# Substitutions in a minibinder against a Streptomyces MerR-like DNA binding protein

Target sequence: MEELAAKAGITVRTLRFYRERGLIPPPRRQGRIAWYDERHLARLHTIAALLERGHTLSGIADLTAAFESGRDAGEALGLVEPTEETPVRLTPEALADHFAGEVTPENLAAALDLGYLAVDGEEIVHISRRLLDVSAALVREGIPLAAVLAAGREVRAHADALARLFVDLLHAHAHASDQDLSRLRPLAKHVVEAELSLAMDRRLAEGPDGS

Starting minibinder sequence: RSEREAAVEQIEKHFKLLRLLYPRNPELADELLELLREIYRRLGYSEEFERFAEEYERRIAAAQ

Folding the sequences together gives this model.
């Protein structure tokens, strides 16, 4: 414990506190002796980096748990790179429960075509918890799942165009680096969200006739 | 990667789901299979689809 804390540049008290919060895995024990390895050191360096970026310890614990679950799900979906979306694992029965009997052949085919679903063993993996939750919420409001999926396909097309726009903007006007992308990605999403909000306000003010 | 290779990968994903669904809801799995058969026929991938379908049908028959 002292050796690991020294290598990580933290106190033994801080290391014990992280372990008690579940931020690092427990040591391998051999009798009364606790053994820490290179995975523990790597985890501590990651925690330090996230703290420097302003994350809280609670937020880091949540991110770690979601990332570990999402990594297994990412492998099932064939994703080789990290995503900001958190995949979720569910049984076919749980998927049916989310959608109140709207798990039809047509809706399954559409969801698969959109790349929302994959199979890993006895579980279905959804690519995005928030897309799953919002889709289920829209269905609970009385919008048919088929309409939600059809709208989702059109939103995907617009999102693809917007993603190209912002990547092109970055390449044209920034000295593109991983740091530039990390700073600009949230800003691009904020622009899109604000413009969508304004566009919805204009459309609702005009009424349904479109004239 | 070619458009045909992408289609084959997608067909494989559909059959992974069909195998998962069949023991739980055979009627849903059968309806999904027939819908997908028509979709891939219209897209020009009937030969690729039927290869996966033959393997799938053997697997569900063997599990009886």
């Amino acid at each position: 414990m002292e050796e690991l804390a020294a290598k990580a540049g933290i106190t033994v008290r801080t290391l014990r506190f992280y372990r008690e919060r579940g931020l690092i895995p427990p040591p391998r024990r051999q009798g009364r002796i606790a053994w820490y390895d290179e995975r523990h050191l790597a985890r501590l360096h990651t925690i330090a980096a996230l703290l420097e970026r302003g994350h809280t310890l609670s937020g880091i614990a949540d991110l770690t748990a979601a990332f570990e679950s999402g990594r297994d799900a990412g492998e099932a979906l064939g994703l080789v790179e990290p995503t900001e979306e958190t995949p979720v694992r569910l049984t076919p029965e749980a998927l049916a429960d989310h959608f109140a009997g709207e798990v039809t052949p047509e809706n399954l085919a559409a969801a698969l075509d959109l790349g929302y679903l994959a199979v890993d063993g006895e579980e279905i993996v959804h690519i995005s918890r928030r897309l799953l939750d919002v889709s289920a919420a829209l269905v609970r409001e009385g919008i048919p799942l088929a309409a939600v999926l059809a709208a989702g396909r059109e939103v995907r097309a617009h999102a693809d165009a917007l993603a190209r726009l912002f990547v092109d903007l970055l390449h044209a006007h920034a000295h593109a680096s991983d740091q530039d992308l990390s700073r600009l990605r949230p800003l691009a999403k904020h622009v899109v969200e604000a413009e969508l909000s304004l566009a919805m306000d204009r459309r609702l003010a005009e009424g349904p006739d479109g004239s | 990667r070619s458009e045909r290779e992408a289609a084959v990968e997608q067909i494989e994903k559909h059959f992974k789901l069909l195998r998962l669904l069949y023991p739980r809801n055979p009627e849903l799995a059968d309806e999904l299979l027939e819908l997908l058969r028509e979709i891939y026929r219209r897209l020009g991938y009937s030969e690729e689809f039927e290869r996966f379908a033959e393997e799938y049908e053997r697997r569900i028959a063997a599990a009886q």

The site on the target, a MerR-like DNA binding protein from Streptomyces, combined nonpolar residues from helices (P92, P105, L108, A109, L112) and strands (V119, I124) with the acidic residues E93, E106, D113 and E122. The 64-residue binder met this surface with its first and second helices. All structures and effects described here came from structure prediction, and real binding may differ.

Each mutant was compared with its parent, the best design at that point. Substituted positions belong to the binder, and all residues numbered above 64 belong to the target.

## E to M at position 31

This substitution was expected to hurt. In the parent, E31 on the second helix lay against target P105. The mutant could not be placed reliably on the target, so its contacts offered no explanation, and glutamate was retained.

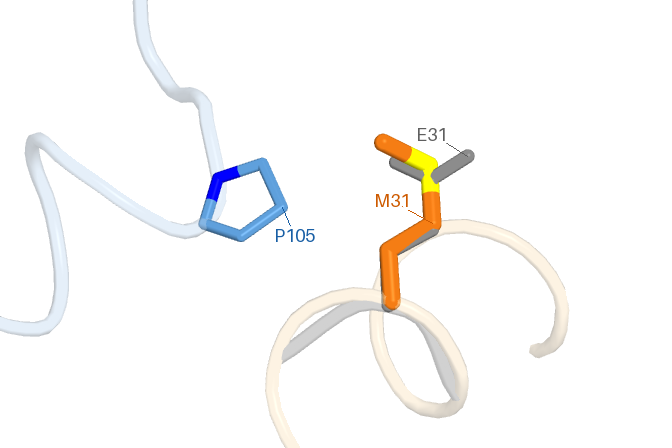
E to M at position 31, overlaid on the parent's pose near target P105, with the old side chain gray, the new one orange and the target blue. In every panel, a dashed line is a polar contact in that particular model; the text counts only contacts that most of the models share.

## I to R at position 39

Arginine here was expected to help greatly, and the mutant became the parent. I39, on the second helix, had made no consistent contact with the target, whereas R39 formed a salt bridge with target D113. The long, positively charged side chain probably supplied a partner for a carboxylate that isoleucine could neither reach nor complement.

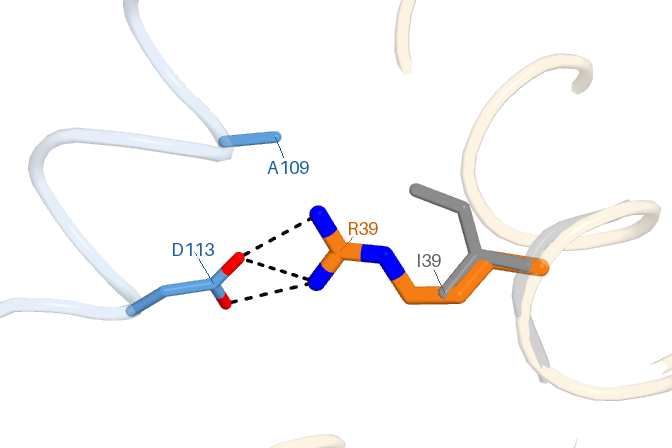
I to R at position 39, with target A109 and D113.

## Y to H at position 22

Little change was expected from this substitution, and it was not kept. Neither ring at this first-helix position made steady contact with the target, consistent with a side chain outside the interface.

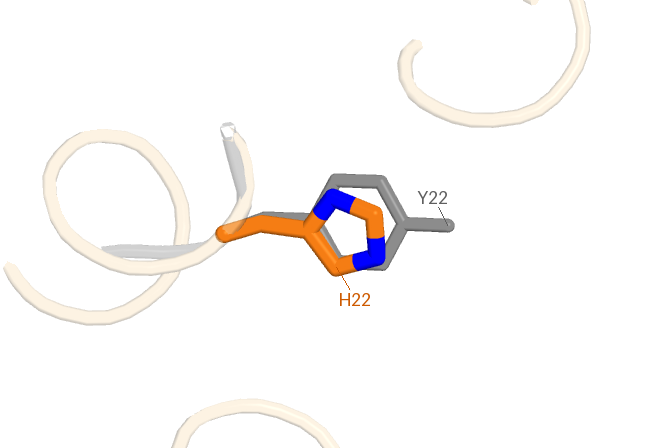
Y to H at position 22, with no target residue near enough to draw.

## L to W at position 20

Tryptophan was expected to hurt badly, so leucine stayed. From the first helix, L20 nestled among target P92, V119, E122 and I124. W20 kept those neighbors, reached L95 and formed a hydrogen bond to the E122 backbone. Elsewhere, however, binder H14 lost target A109, binder L17 lost target L108, and binder R24 lost its salt bridge to E93. The bulky indole may have gained its local contacts by displacing the rest of the helix.

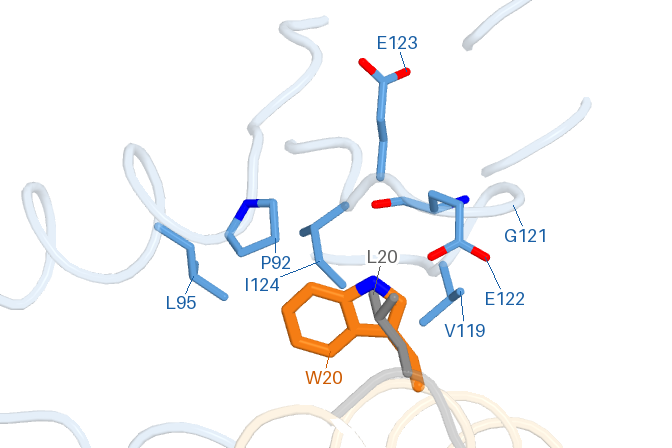
L to W at position 20, with target P92, L95, V119, E122 and I124.

## R to K at position 24

This exchange was expected to hurt severely and was discarded. R24, on the first helix, rested on target P92 and formed salt bridges with E93 and E122. Lysine, which is shorter and carries a more compact charged group, kept the P92 and E93 interactions but not the bridge to E122. That difference alone did not establish why the penalty was so large.

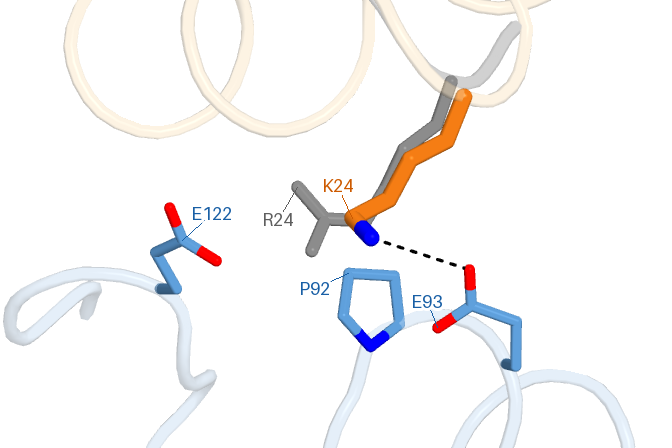
R to K at position 24, with target P92, E93 and E122.

## L to I at position 17

Isoleucine was expected to hurt considerably, and the parent stood. L17 sat on the first helix amid target L108, L112, V119 and I124, while I17 reached only L112 and V119. Binder H14 also lost target A109, although binder L32 gained L108. Branching closer to the backbone probably kept isoleucine from filling this nonpolar patch, despite its having the same size as leucine.

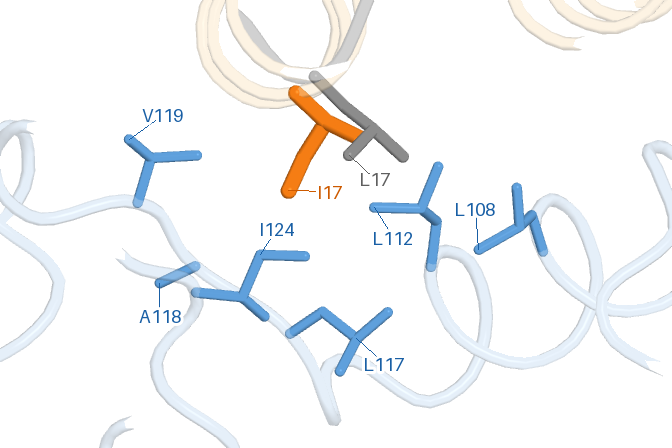
L to I at position 17, with target L108, L112, V119 and I124.

## L to Y at position 21 and A to E at position 61

Together, these substitutions were expected to help, and both were carried forward. On the first helix, L21 had only grazed target L108, whereas Y21 lay against P92, L108 and I124. Position 61, on the third helix, had no lasting target contact with either residue, and binder L28 lost its contact with target T104. Fuller coverage of the nonpolar surface by the aromatic ring was a plausible explanation, but neither substitution was examined alone.

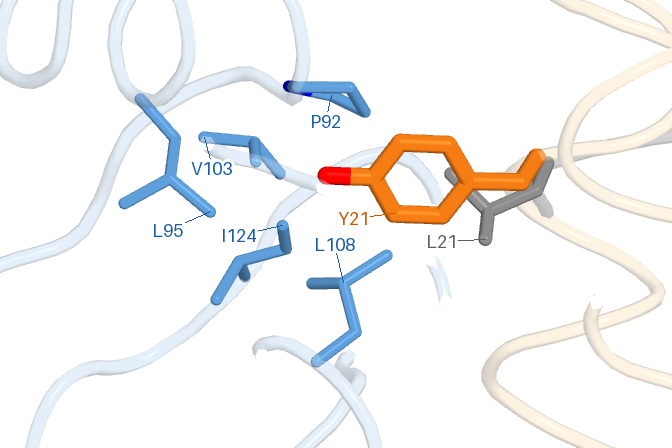
L to Y at position 21, with target P92, L95, V103, L108 and I124.

## K to R at position 13

The expected effect was neutral, and lysine remained. Both side chains leaned on target L112 from the first helix, and neither formed a salt bridge. Their similar hydrocarbon stems may have served equally well against the leucine.

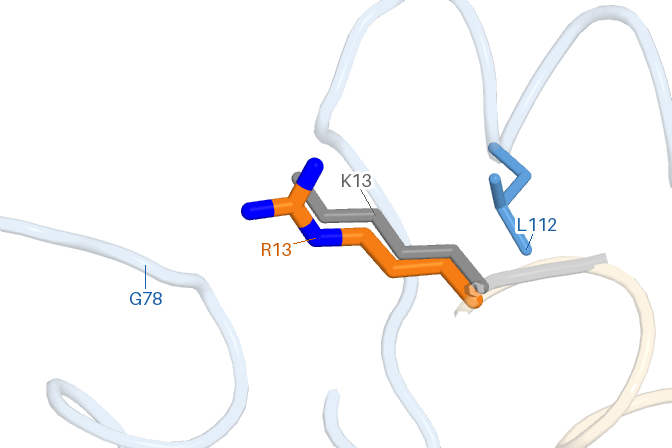
K to R at position 13, with target G78 and L112.

## L to A at position 20

Alanine was expected to hurt greatly and was not adopted. It retained target V119 but gave up leucine's contacts with P92, E122 and I124. Binder K13 also lost target L112, while binder R24 gained packing against E93. Taken with the tryptophan mutant, this suggested a space suited to a medium-sized side chain, which a methyl group underfilled and an indole crowded.

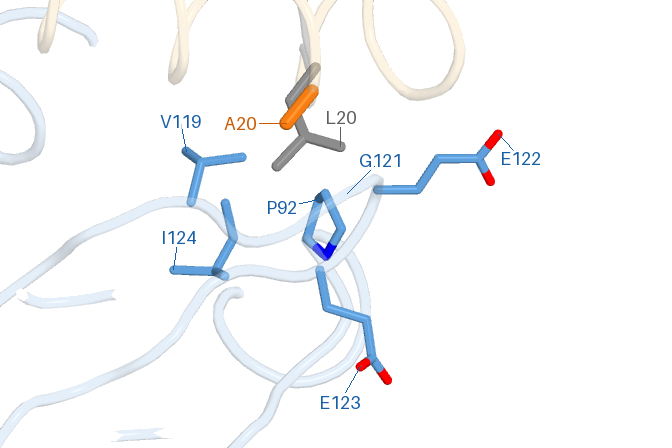
L to A at position 20, with target P92, V119, E122 and I124.

## Q to N at position 10

Shortening this side chain was expected to make little difference, leaving the parent in place. Q10, on the first helix, only brushed target L112 and D113 in the parent, and N10 had no stable contact. There was apparently little to lose.

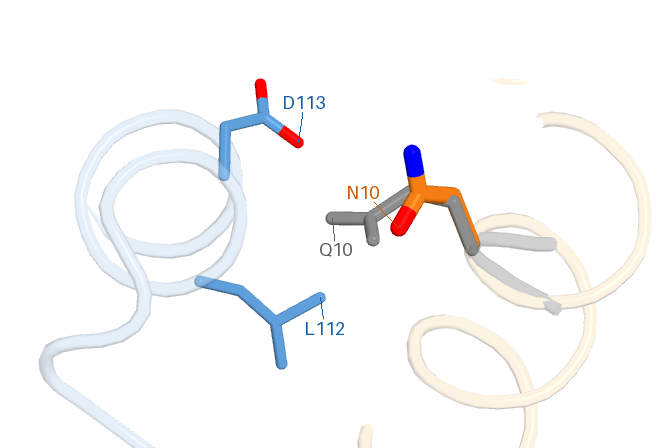
Q to N at position 10, with target L112 and D113.

## R to Y at position 24

Tyrosine was expected neither to help nor to hurt, and arginine was kept. Y24 lay against target P92 and E93 without arginine's salt bridges to E93 and E122. Binder L20 gained target E123, and binder K13 lost L112. The salt bridges therefore appeared dispensable, which argued against blaming the lysine result simply on the loss of E122.

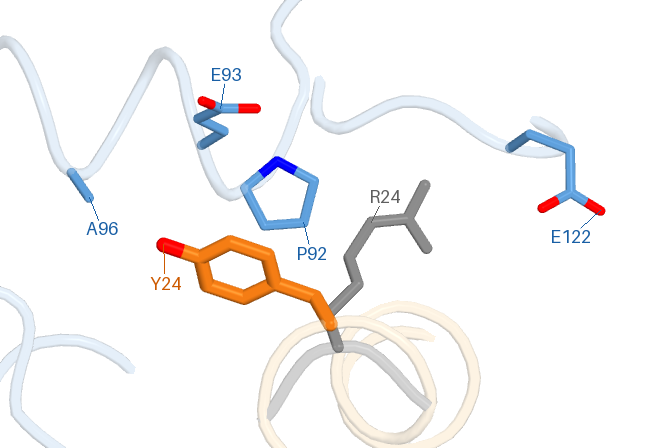
R to Y at position 24, with target P92, E93, A96 and E122.

## Q to M at position 10

No appreciable change was expected with methionine, which was not carried forward. M10 settled against target D113, which glutamine had only skimmed, but binder L17 lost its contact with target L112. The gain and loss may have offset each other, and a nonpolar side chain offers little to a carboxylate.

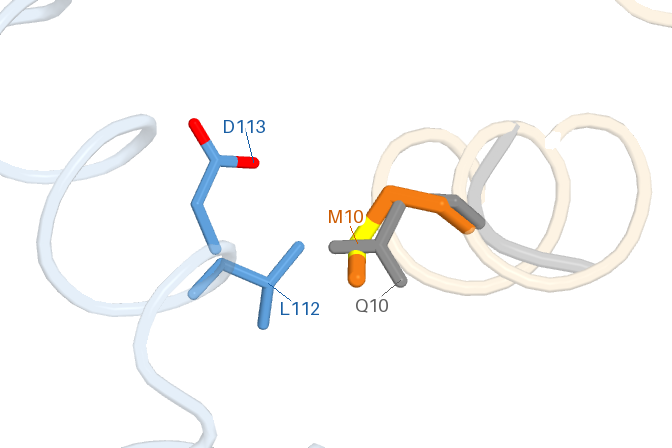
Q to M at position 10, with target L112 and D113.

## R to Y at position 39

This substitution was expected to hurt severely, so R39 stayed. The parent's arginine paired with target D113, whereas the mutant had no dependable placement from which to read contacts. Loss of the positive charge was a likely contributor, in agreement with the earlier gain over isoleucine.

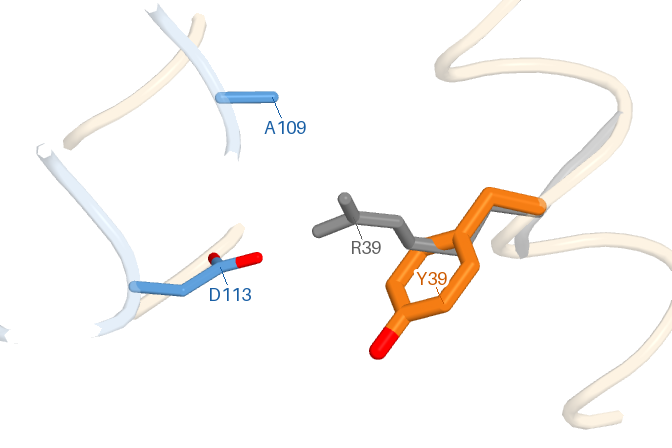
R to Y at position 39, overlaid on the parent's pose, with target A109 and D113.

## H to F at position 14

Phenylalanine was expected to help, and this mutant became the parent. H14, on the first helix, had contacted target A109 and L112 and formed a hydrogen bond with D113. F14 kept the nonpolar contacts without that bond, and binder K13 lost target L112. A more hydrophobic ring probably suited the alanine and leucine surface better, while D113 still had binder R39 as a partner.

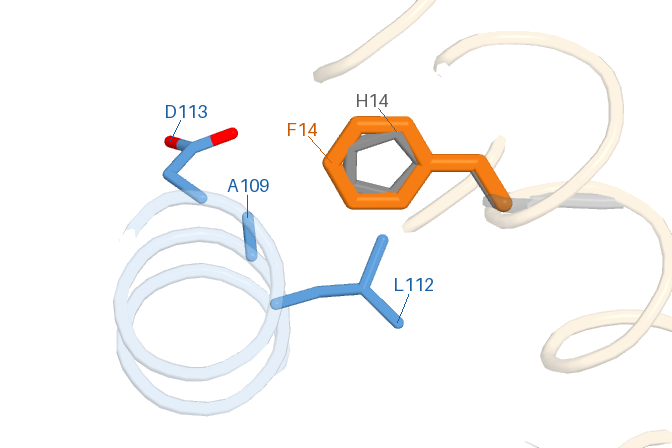
H to F at position 14, with target A109, L112 and D113.

## R to N at position 24

The expected outcome was essentially unchanged, and the parent was retained. In place of arginine's contact with target P92 and salt bridges to E93 and E122, N24 made only a glancing contact with E93. Binder L20 gained target E123, as it had in the tyrosine mutant. Position 24 again seemed not to need a charge, leaving the lysine penalty unexplained.

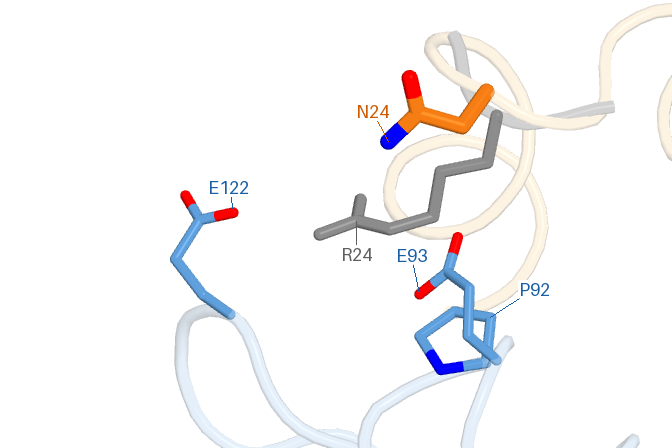
R to N at position 24, with target P92, E93 and E122.

## Final design

The best design overall was: RSEREAAVEQIEKFFKLLRLYYPRNPELADELLELLRERYRRLGYSEEFERFAEEYERRIEAAQ

It carried H to F at position 14, L to Y at position 21, I to R at position 39 and A to E at position 61. Together these were expected to help greatly relative to the starting design, and the interface was predicted with confidence.

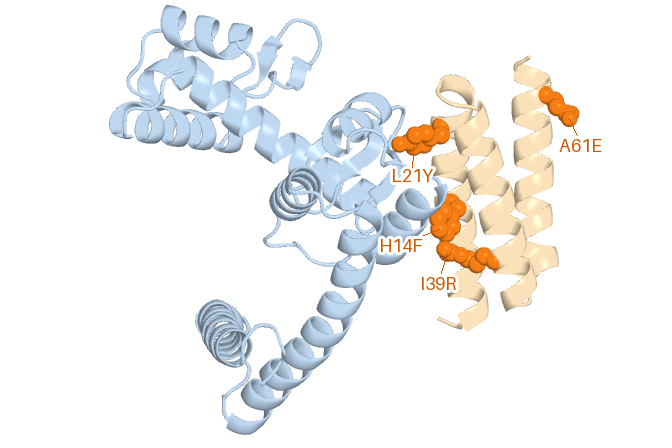
The final complex, with the target pale blue, the binder pale orange and side chains that differ from the start as orange spheres.

## What the predictions favored

The predictions favored a closely fitted nonpolar face on the binder's first helix: leucine at position 17 against target L108, L112 and V119, leucine at position 20 between P92 and the strand residues V119 and I124, and phenylalanine at position 14 over A109 and L112. Tyrosine at position 21 extended that face, although its benefit was seen only together with binder E61. On the second helix, arginine at position 39 complemented target D113, while binder L28, E31, L32 and L35 covered the region around target P105.

Binder positions 10, 13 and 22 tolerated the substitutions tried, and position 24 accepted arginine, tyrosine or asparagine. The changes to avoid were isoleucine at position 17, a much larger or smaller residue at 20, lysine at 24, methionine at 31 and loss of the positive charge at 39.